Designing a minibinder against an Elusimicrobiota response regulatory domain

The target is a response regulatory domain-containing protein from unclassified Elusimicrobiota.

Target sequence: MPAPVYILIVDDDPMILDLMTATLESAGYRVTTATDAWQEVVQAQGLKIGLVISDIQMPGVGTGVDAVKHLRSLPTISPLLPVIFMTGLSLERAREMIPKDPKIRLIGKPLNFEELRVAIRELTGIDRPL

Starting binder: HRRRRGRRDELEELERIVDRVLERILERKIRKAERDGGESREEVRRRFYRRYKTREYRRRLLEWIAHNPGFLERIFAEDQ

Folding the sequences together gives this model.
Amino acid sequence: MPAPVYILIVDDDPMILDLMTATLESAGYRVTTATDAWQEVVQAQGLKIGLVISDIQMPGVGTGVDAVKHLRSLPTISPLLPVIFMTGLSLERAREMIPKDPKIRLIGKPLNFEELRVAIRELTGIDRPL
Amino acid sequence: HRRRRGRRDELEELERIVDRVLERILERKIRKAERDGGESREEVRRRFYRRYKTREYRRRLLEWIAHNPGFLERIFAEDQ
């Protein structure tokens, strides 16, 4: 039987982590969280991660883009791991920070959960109401 | 006066909704702590209220609720 697949949410704001976890778990997803790039790696090495939802801006460590690039380079992680970036920046500025990649999407904060649902469906094929 | 009470009742209902959402989040955190064996329920609750029930977090929660009209139905479905 396949191991359960998790959504990993990365943000240094505990309210965002808690709110997103409650939302996604209520929809039936398995969720784990990280507050920085170190925890992100720890979670990804301990669990099978099928999608990352990450803030672009993380304190003390490059961007969330740098953290995802590092994560995708790990031997147990697919280099095509789907990613949704969330940002409080203008979408124009945020798009300049993110590489063009068919497995990456960008959503503004506060998240519109219908946009999140669509992004998850496009990246994973899973469509659950949020 | 009933009209004013009606508006006050609506504001009180919004505050109750925010409180219920916060309690739902707290319940999830307590269950996780109990599974992990680290913190007591009382420690989790104390830290939660000190951090998350501030005016700032309540405002941000309201903003997210306003952005997502179906959210309340989904999060409270587990309570029914």
């Amino acid at each position: 039987m396949p191991a359960p697949v998790y959504i990993l949410i990365v943000d240094d704001d505990p309210m965002i982590l808690d709110l997103m976890t409650a939302t996604l778990e209520s929809a039936g997803y398995r969720v784990t969280t990280a507050t920085d790039a170190w925890q992100e790696v720890v979670q990804a090495q301990g669990l099978k991660i099928g999608l990352v939802i990450s803030d672009i801006q993380m304190p003390g460590v490059g961007t969330g883009v740098d953290a995802v690039k590092h994560l995708r380079s790990l031997p147990t992680i697919s280099p095509l791991l789907p990613v949704i970036f969330m940002t409080g920046l203008s979408l124009e500025r945020a798009r300049e920070m993110i590489p063009k990649d068919p497995k990456i999407r960008l959503i503004g904060k506060p998240l519109n959960f219908e946009e999140l649902r669509v992004a998850i469906r496009e990246l994973t094929g899973i469509d659950r109401p949020l | 006066h009933r009209r004013r009470r009606g508006r006050r009742d609506e504001l009180e209902e919004l505050e109750r909704i925010v409180d219920r959402v916060l309690e739902r989040i707290l319940e999830r955190k307590i269950r996780k702590a109990e599974r992990d064996g680290g913190e007591s329920r009382e420690e989790v609750r104390r830290r939660f209220y000190r951090r998350y029930k501030t005016r700032e977090y309540r405002r941000r929660l309201l903003e997210w609720i306003a952005h997502n009209p179906g959210f309340l139905e989904r999060i409270f479905a587990e309570d029914q």

Every structure described here, and every gain, loss or tie, comes from computation rather than measurement.

1. What happens with methionine in place of the binder's Phe71 and histidine in place of Arg74? The variant scores above the starting design and becomes the parent. Methionine keeps phenylalanine's contacts with target Leu19 and Phe113, so this greasy patch apparently needs no aromatic partner. Histidine still touches target Leu130 but gives up arginine's hydrogen bond to its backbone. Neither mutation can be credited alone.

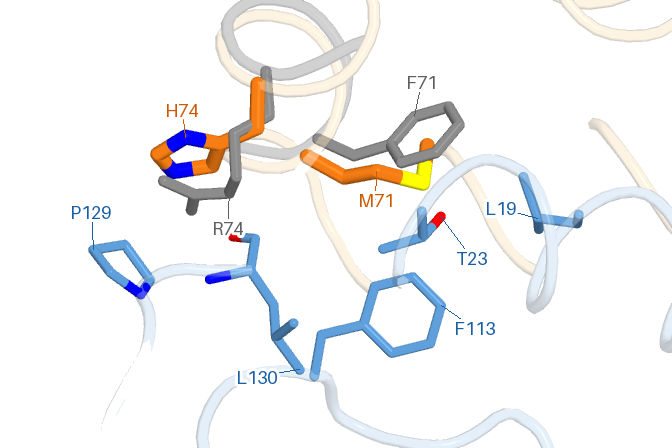
Met71 and His74 near target Leu19, Phe113 and Leu130, with old side chains gray, new ones orange and target residues blue. Only one of the repeated predictions is pictured each time, with dashes for its possible hydrogen bonds; the text counts only contacts that most of the models share.

2. How about tyrosine in place of Arg24, methionine in place of Arg28, lysine in place of Arg60 and isoleucine in place of Met71? This variant scores above the parent and replaces it. Tyr24 hydrogen-bonds to target Ser26, which arginine only grazed. Met28 lies against target Ala22, Glu25 and Ser26, while binder Lys32 picks up the salt bridge to Glu25 that Arg28 made. That division of labor may explain the gain, since Lys60 and Ile71 largely preserve existing contacts.

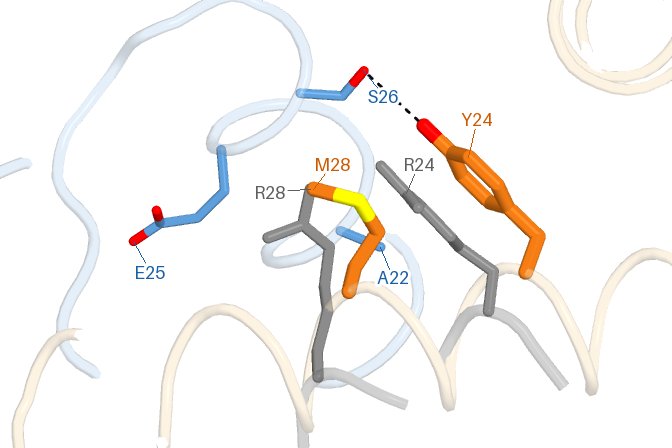
Tyr24 and Met28 beside target Ala22, Glu25 and Ser26.

3. What follows from isoleucine in place of both Met28 and Trp64, and lysine in place of both Tyr57 and Asn68? The result scores far below the parent. Trp64 spanned the target's Met15–Met20 stretch and its Lys109–Phe113 segment, whereas isoleucine reaches only Met15 and Leu19. Lys68 lacks asparagine's hydrogen bonds to the backbone of target Leu111 and Phe113. These losses look central, though positions 28 and 57 also shed contacts.

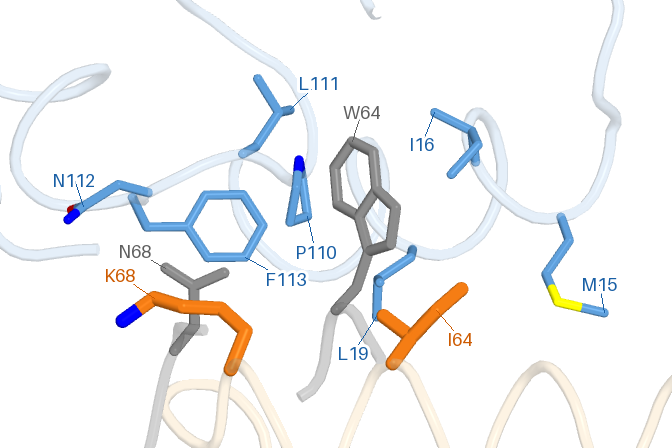
Ile64 and Lys68 with target Met15, Leu19, Leu111 and Phe113.

4. And asparagine in place of Lys29, with histidine in place of Arg35? The two designs score about level, so the parent stays. Asn29 trades a salt bridge with target Asp18 for a hydrogen bond to its backbone. His35 loses the bridge to target Glu25 but removes a positive charge near target Arg30, which now pairs with binder Asp36. These changes may cancel out.

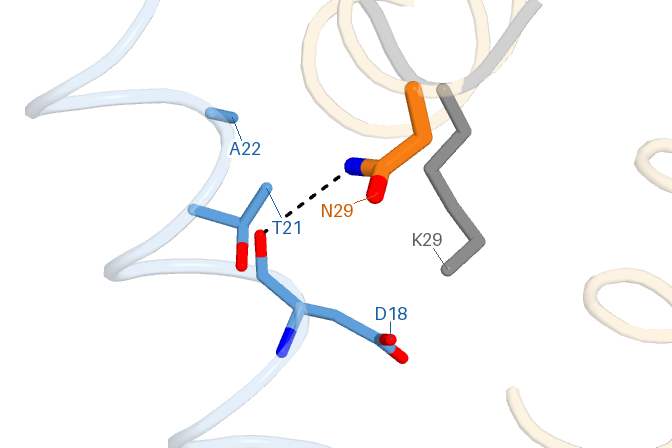
Asn29 near target Asp18, Thr21 and Ala22.

5. What does alanine in place of both Glu27 and Tyr57 do, alongside proline in place of Glu78? The variant scores far below the parent. Tyr57 rested on target Met15 and hydrogen-bonded to Asp18, and alanine only brushes Met15. Binder Leu61 and Trp64 also lose Met15, suggesting that the packing there loosens. Neither glutamate had a lasting target contact, although proline could disturb the binder's last helix.

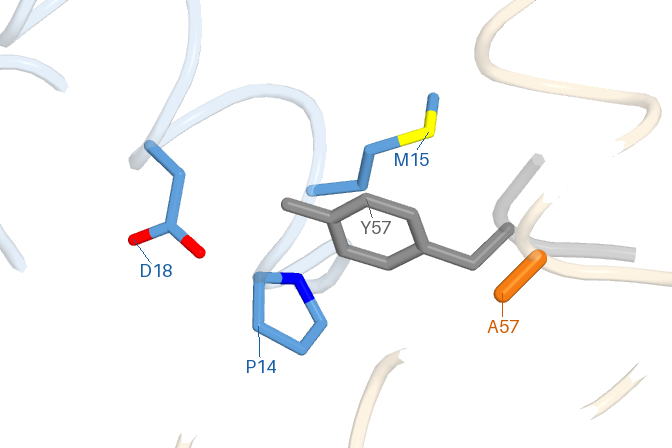
Ala57 facing target Pro14, Met15 and Asp18.

6. Where do asparagine in place of Met28, tryptophan in place of Tyr57 and arginine in place of Lys60 lead? Together they score far below the parent. Shorter, polar Asn28 keeps only target Ala22. Trp57 covers target Pro14 and Met15 but drops the hydrogen bond to Asp18, and Arg60 retains the salt bridge to target Asp13. These modest changes do not clearly explain so large a fall.

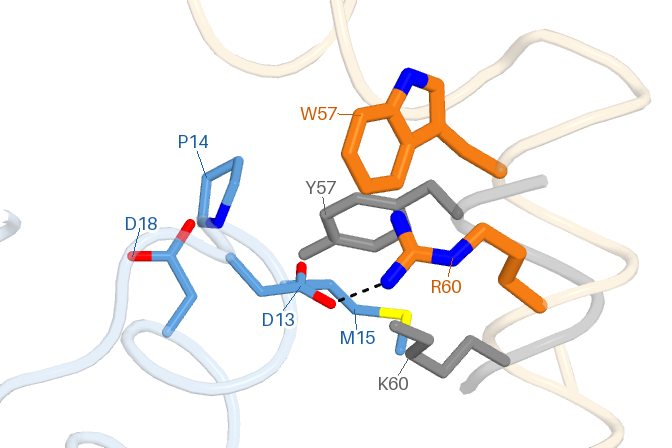
Trp57 and Arg60 with target Asp13, Pro14, Met15 and Asp18.

7. What about leucine in place of both Ile25 and Arg35, plus glutamine in place of Asn68? This combination scores far below the parent, and the binder shifts on the target. Leu25 loses target Leu19, while Leu35 and Gln68 make no lasting contact. Glutamine has the same amide as asparagine on a longer arm, so the backbone bonds to target Leu111 and Phe113 may depend on exact reach.

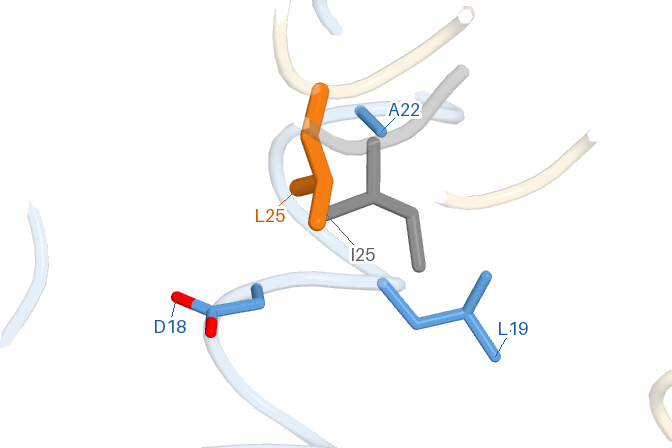
Leu25 beside target Asp18, Leu19 and Ala22.

8. How does the binder fare with arginine in place of Lys32, leucine in place of Tyr52 and phenylalanine in place of Tyr57? It scores below the parent. Arg32 keeps the salt bridge to target Glu25 but loses contact with Thr21 and the hydrogen bond to Val31's backbone. Leu52 falls away from target Pro14, and Phe57 has no hydroxyl to offer target Asp18. Any of these could contribute.

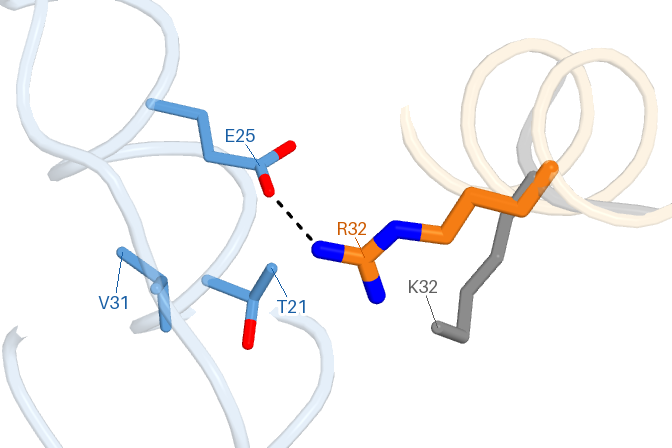
Arg32 with target Thr21, Glu25 and Val31, the old binder laid onto the new pose.

9. What comes of proline in place of Lys60, lysine in place of His67 and glutamine in place of Gly70? The variant scores above the parent, and all three mutations carry forward. Lys67 extends histidine's contact with target Pro110 to Asn112, and Gln70 grazes target Phe113 and Leu130. Binder Tyr52 takes over Tyr57's hydrogen bond to target Asp18. Pro60 gives up the salt bridge to target Asp13, which therefore seems dispensable. Near the start of a helix, proline might stiffen the backbone, though contacts cannot show that.

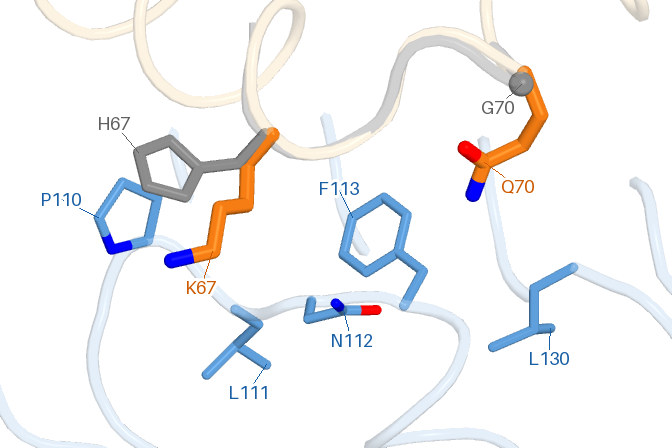
Lys67 and Gln70 near target Pro110, Asn112, Phe113 and Leu130.

10. What is the effect of phenylalanine in place of both Tyr57 and Leu61, with tyrosine in place of Asn68? The design scores far below its new parent and has no reliable predicted placement. In the parent, Leu61 sits against target Met15 and Leu19, and Asn68 bonds to the target's backbone. Rings may be too bulky at these positions, but there are no trustworthy new contacts to check.

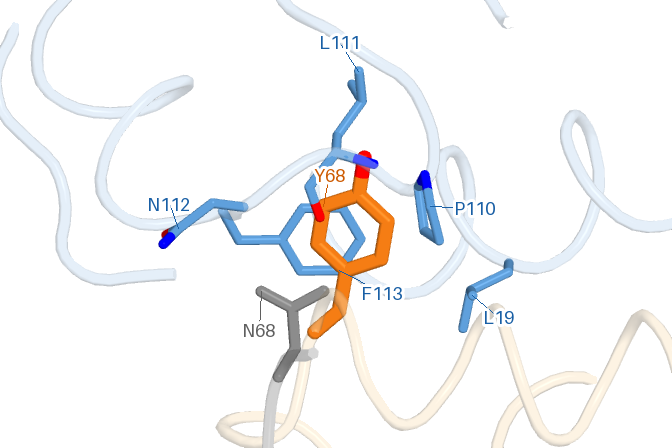
Tyr68 near target Leu111, Asn112 and Phe113, the variant laid onto the parent's pose.

11. And valine in place of Ile25, leucine in place of Lys32, tyrosine in place of Leu61 and glutamine in place of Asn68? This set scores far below the parent, again with an uncertain binding position. Leucine cannot reproduce Lys32's salt bridge to target Glu25, and valine offers less bulk for target Leu19. Positions 61 and 68 also change together again, so the cause remains unresolved.

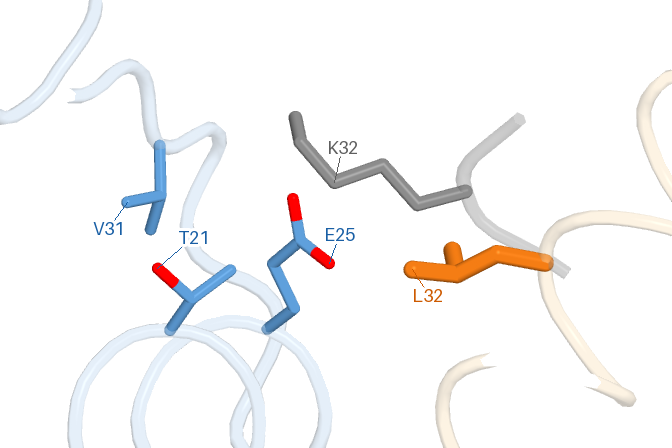
Leu32 with target Thr21, Glu25 and Val31.

12. What happens with alanine in place of Tyr52, glutamine in place of Trp64 and serine in place of Gln70? The variant scores below the parent. Gln64 loses target Ile16, Met20, Lys109 and Phe113, but hydrogen-bonds to the backbone of Leu111. Ala52 loses target Met15 and Asp18, though binder Tyr57 recovers the bond to Asp18. These compensations may soften the loss. Position 70 is marginal before and after.

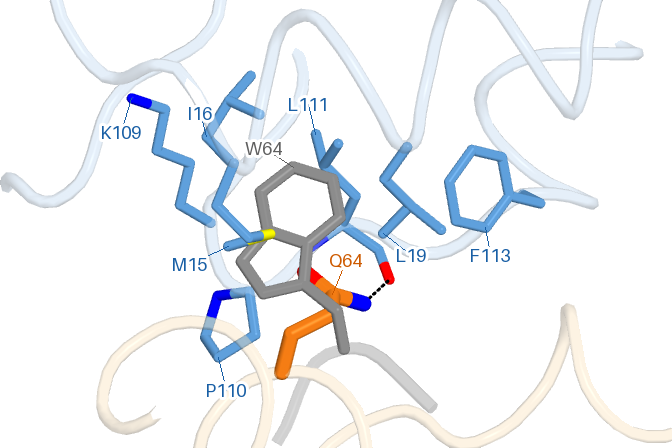
Gln64 among target Ile16, Leu19, Pro110, Leu111 and Phe113.

13. How about glutamate in place of both Arg35 and Asn68, and leucine in place of Ile71? The outcome scores far below the parent, with no dependable model of the complex. Glutamate's side chain cannot donate hydrogen bonds as Asn68 does, and Glu35 would put a negative charge near target Glu25. Both are plausible causes, and Leu71's effect beside target Phe113 is unknown.

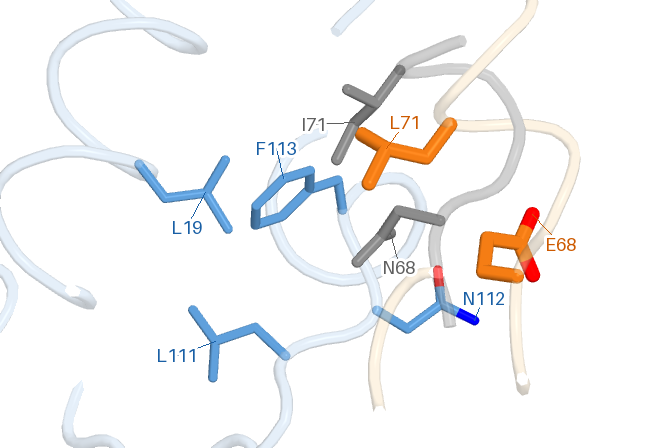
Glu68 and Leu71 near target Leu19, Leu111 and Phe113, the variant laid onto the parent's pose.

14. What do phenylalanine in place of Met28, arginine in place of Lys32 and isoleucine in place of Tyr57 bring? They score far below the parent. Phe28 actually extends contact from target Ala22 to Glu25 and Ser26, but Arg32 loses target Thr21, and binder Arg35 loses its bridge to Glu25. Ile57 leaves target Pro14 and Met15 altogether, which may outweigh the added packing.

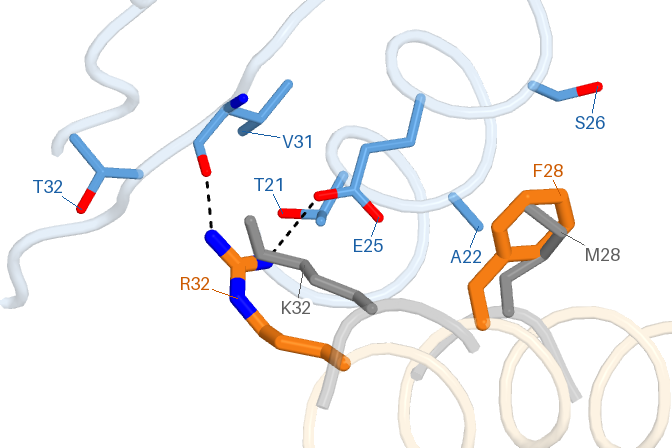
Phe28 and Arg32 with target Thr21, Ala22, Glu25 and Val31.

15. What about methionine in place of Arg51, arginine in place of Pro60, valine in place of Leu61 and phenylalanine in place of Trp64? This variant scores far below the parent. Phe64 holds target Ile16, Leu19 and Phe113 but misses Met20 and the Lys109–Leu111 loop. Val61 no longer reaches target Leu19, and Met51 loses the salt bridge to target Asp18. Arg60 restores the bridge to target Asp13, evidently without making up the difference.

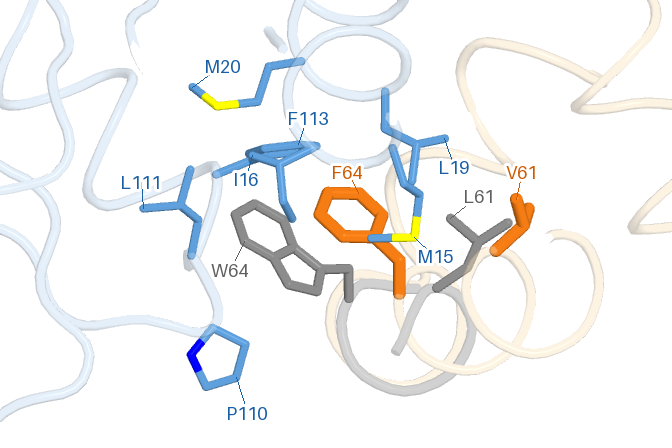
Val61 and Phe64 with target Met15, Leu19, Pro110 and Phe113.

16. Where do asparagine in place of Tyr24, leucine in place of Ile25 and isoleucine in place of Glu63 leave the design? It scores far below the parent. Asn24 seems too short to hydrogen-bond to target Ser26, and binder Lys32 loses its hold on target Thr21 and Val31. Positions 25 and 63 keep their contacts, so the size of the drop is only partly explained.

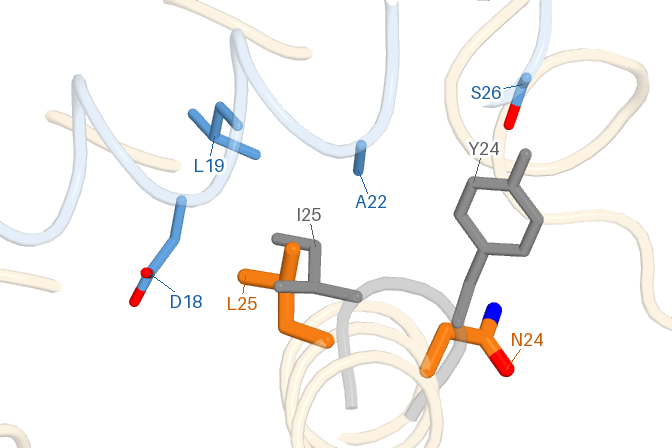
Asn24 and Leu25 beside target Asp18, Leu19 and Ser26.

The best design is variant 9, which also inherits from variants 1 and 2. It scores far above the start and has a confidently predicted interface.

Final binder: HRRRRGRRDELEELERIVDRVLEYILEMKIRKAERDGGESREEVRRRFYRRYKTREYRRPLLEWIAKNPQILEHIFAEDQ

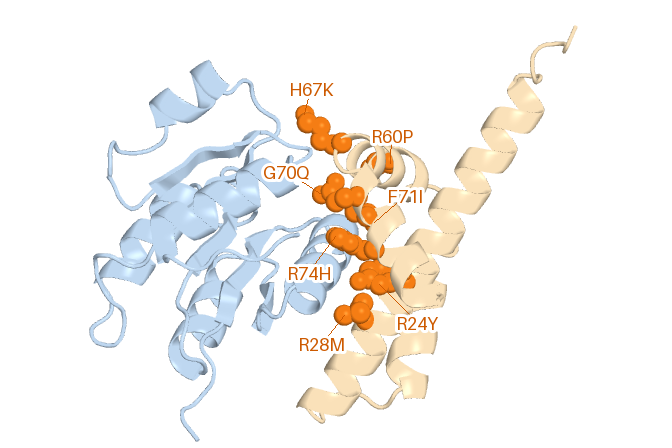
The final complex, with the target pale blue, the binder pale orange and side chains that differ from the start as orange spheres.

So what does this target want? The predictions favor a hydrophobic center, with binder Trp64 spanning from target Ile16 and Leu19 to Pro110 and Phe113, flanked by the medium-sized side chains of Ile25, Leu61 and Ile71. Beside it, they favor Asn68, whose short amide bonds to the backbone of target Leu111 and Phe113. Binder Tyr52 and Tyr57 cover target Met15 and supply a hydroxyl for Asp18.

Along the binder's first helix, the predictions favor Tyr24 reaching target Ser26, Met28 over target Ala22, and Lys32 pairing with target Glu25. Binder positions 29, 35, 60 and 74 appear more forgiving, since each gives up a polar contact in a variant that holds level or improves.

They disfavor shrinking Trp64, replacing Asn68 or Tyr57, and resizing Leu61. Every variant with such a change scores below its parent, though each also carries other mutations, so these are recurring patterns rather than isolated effects.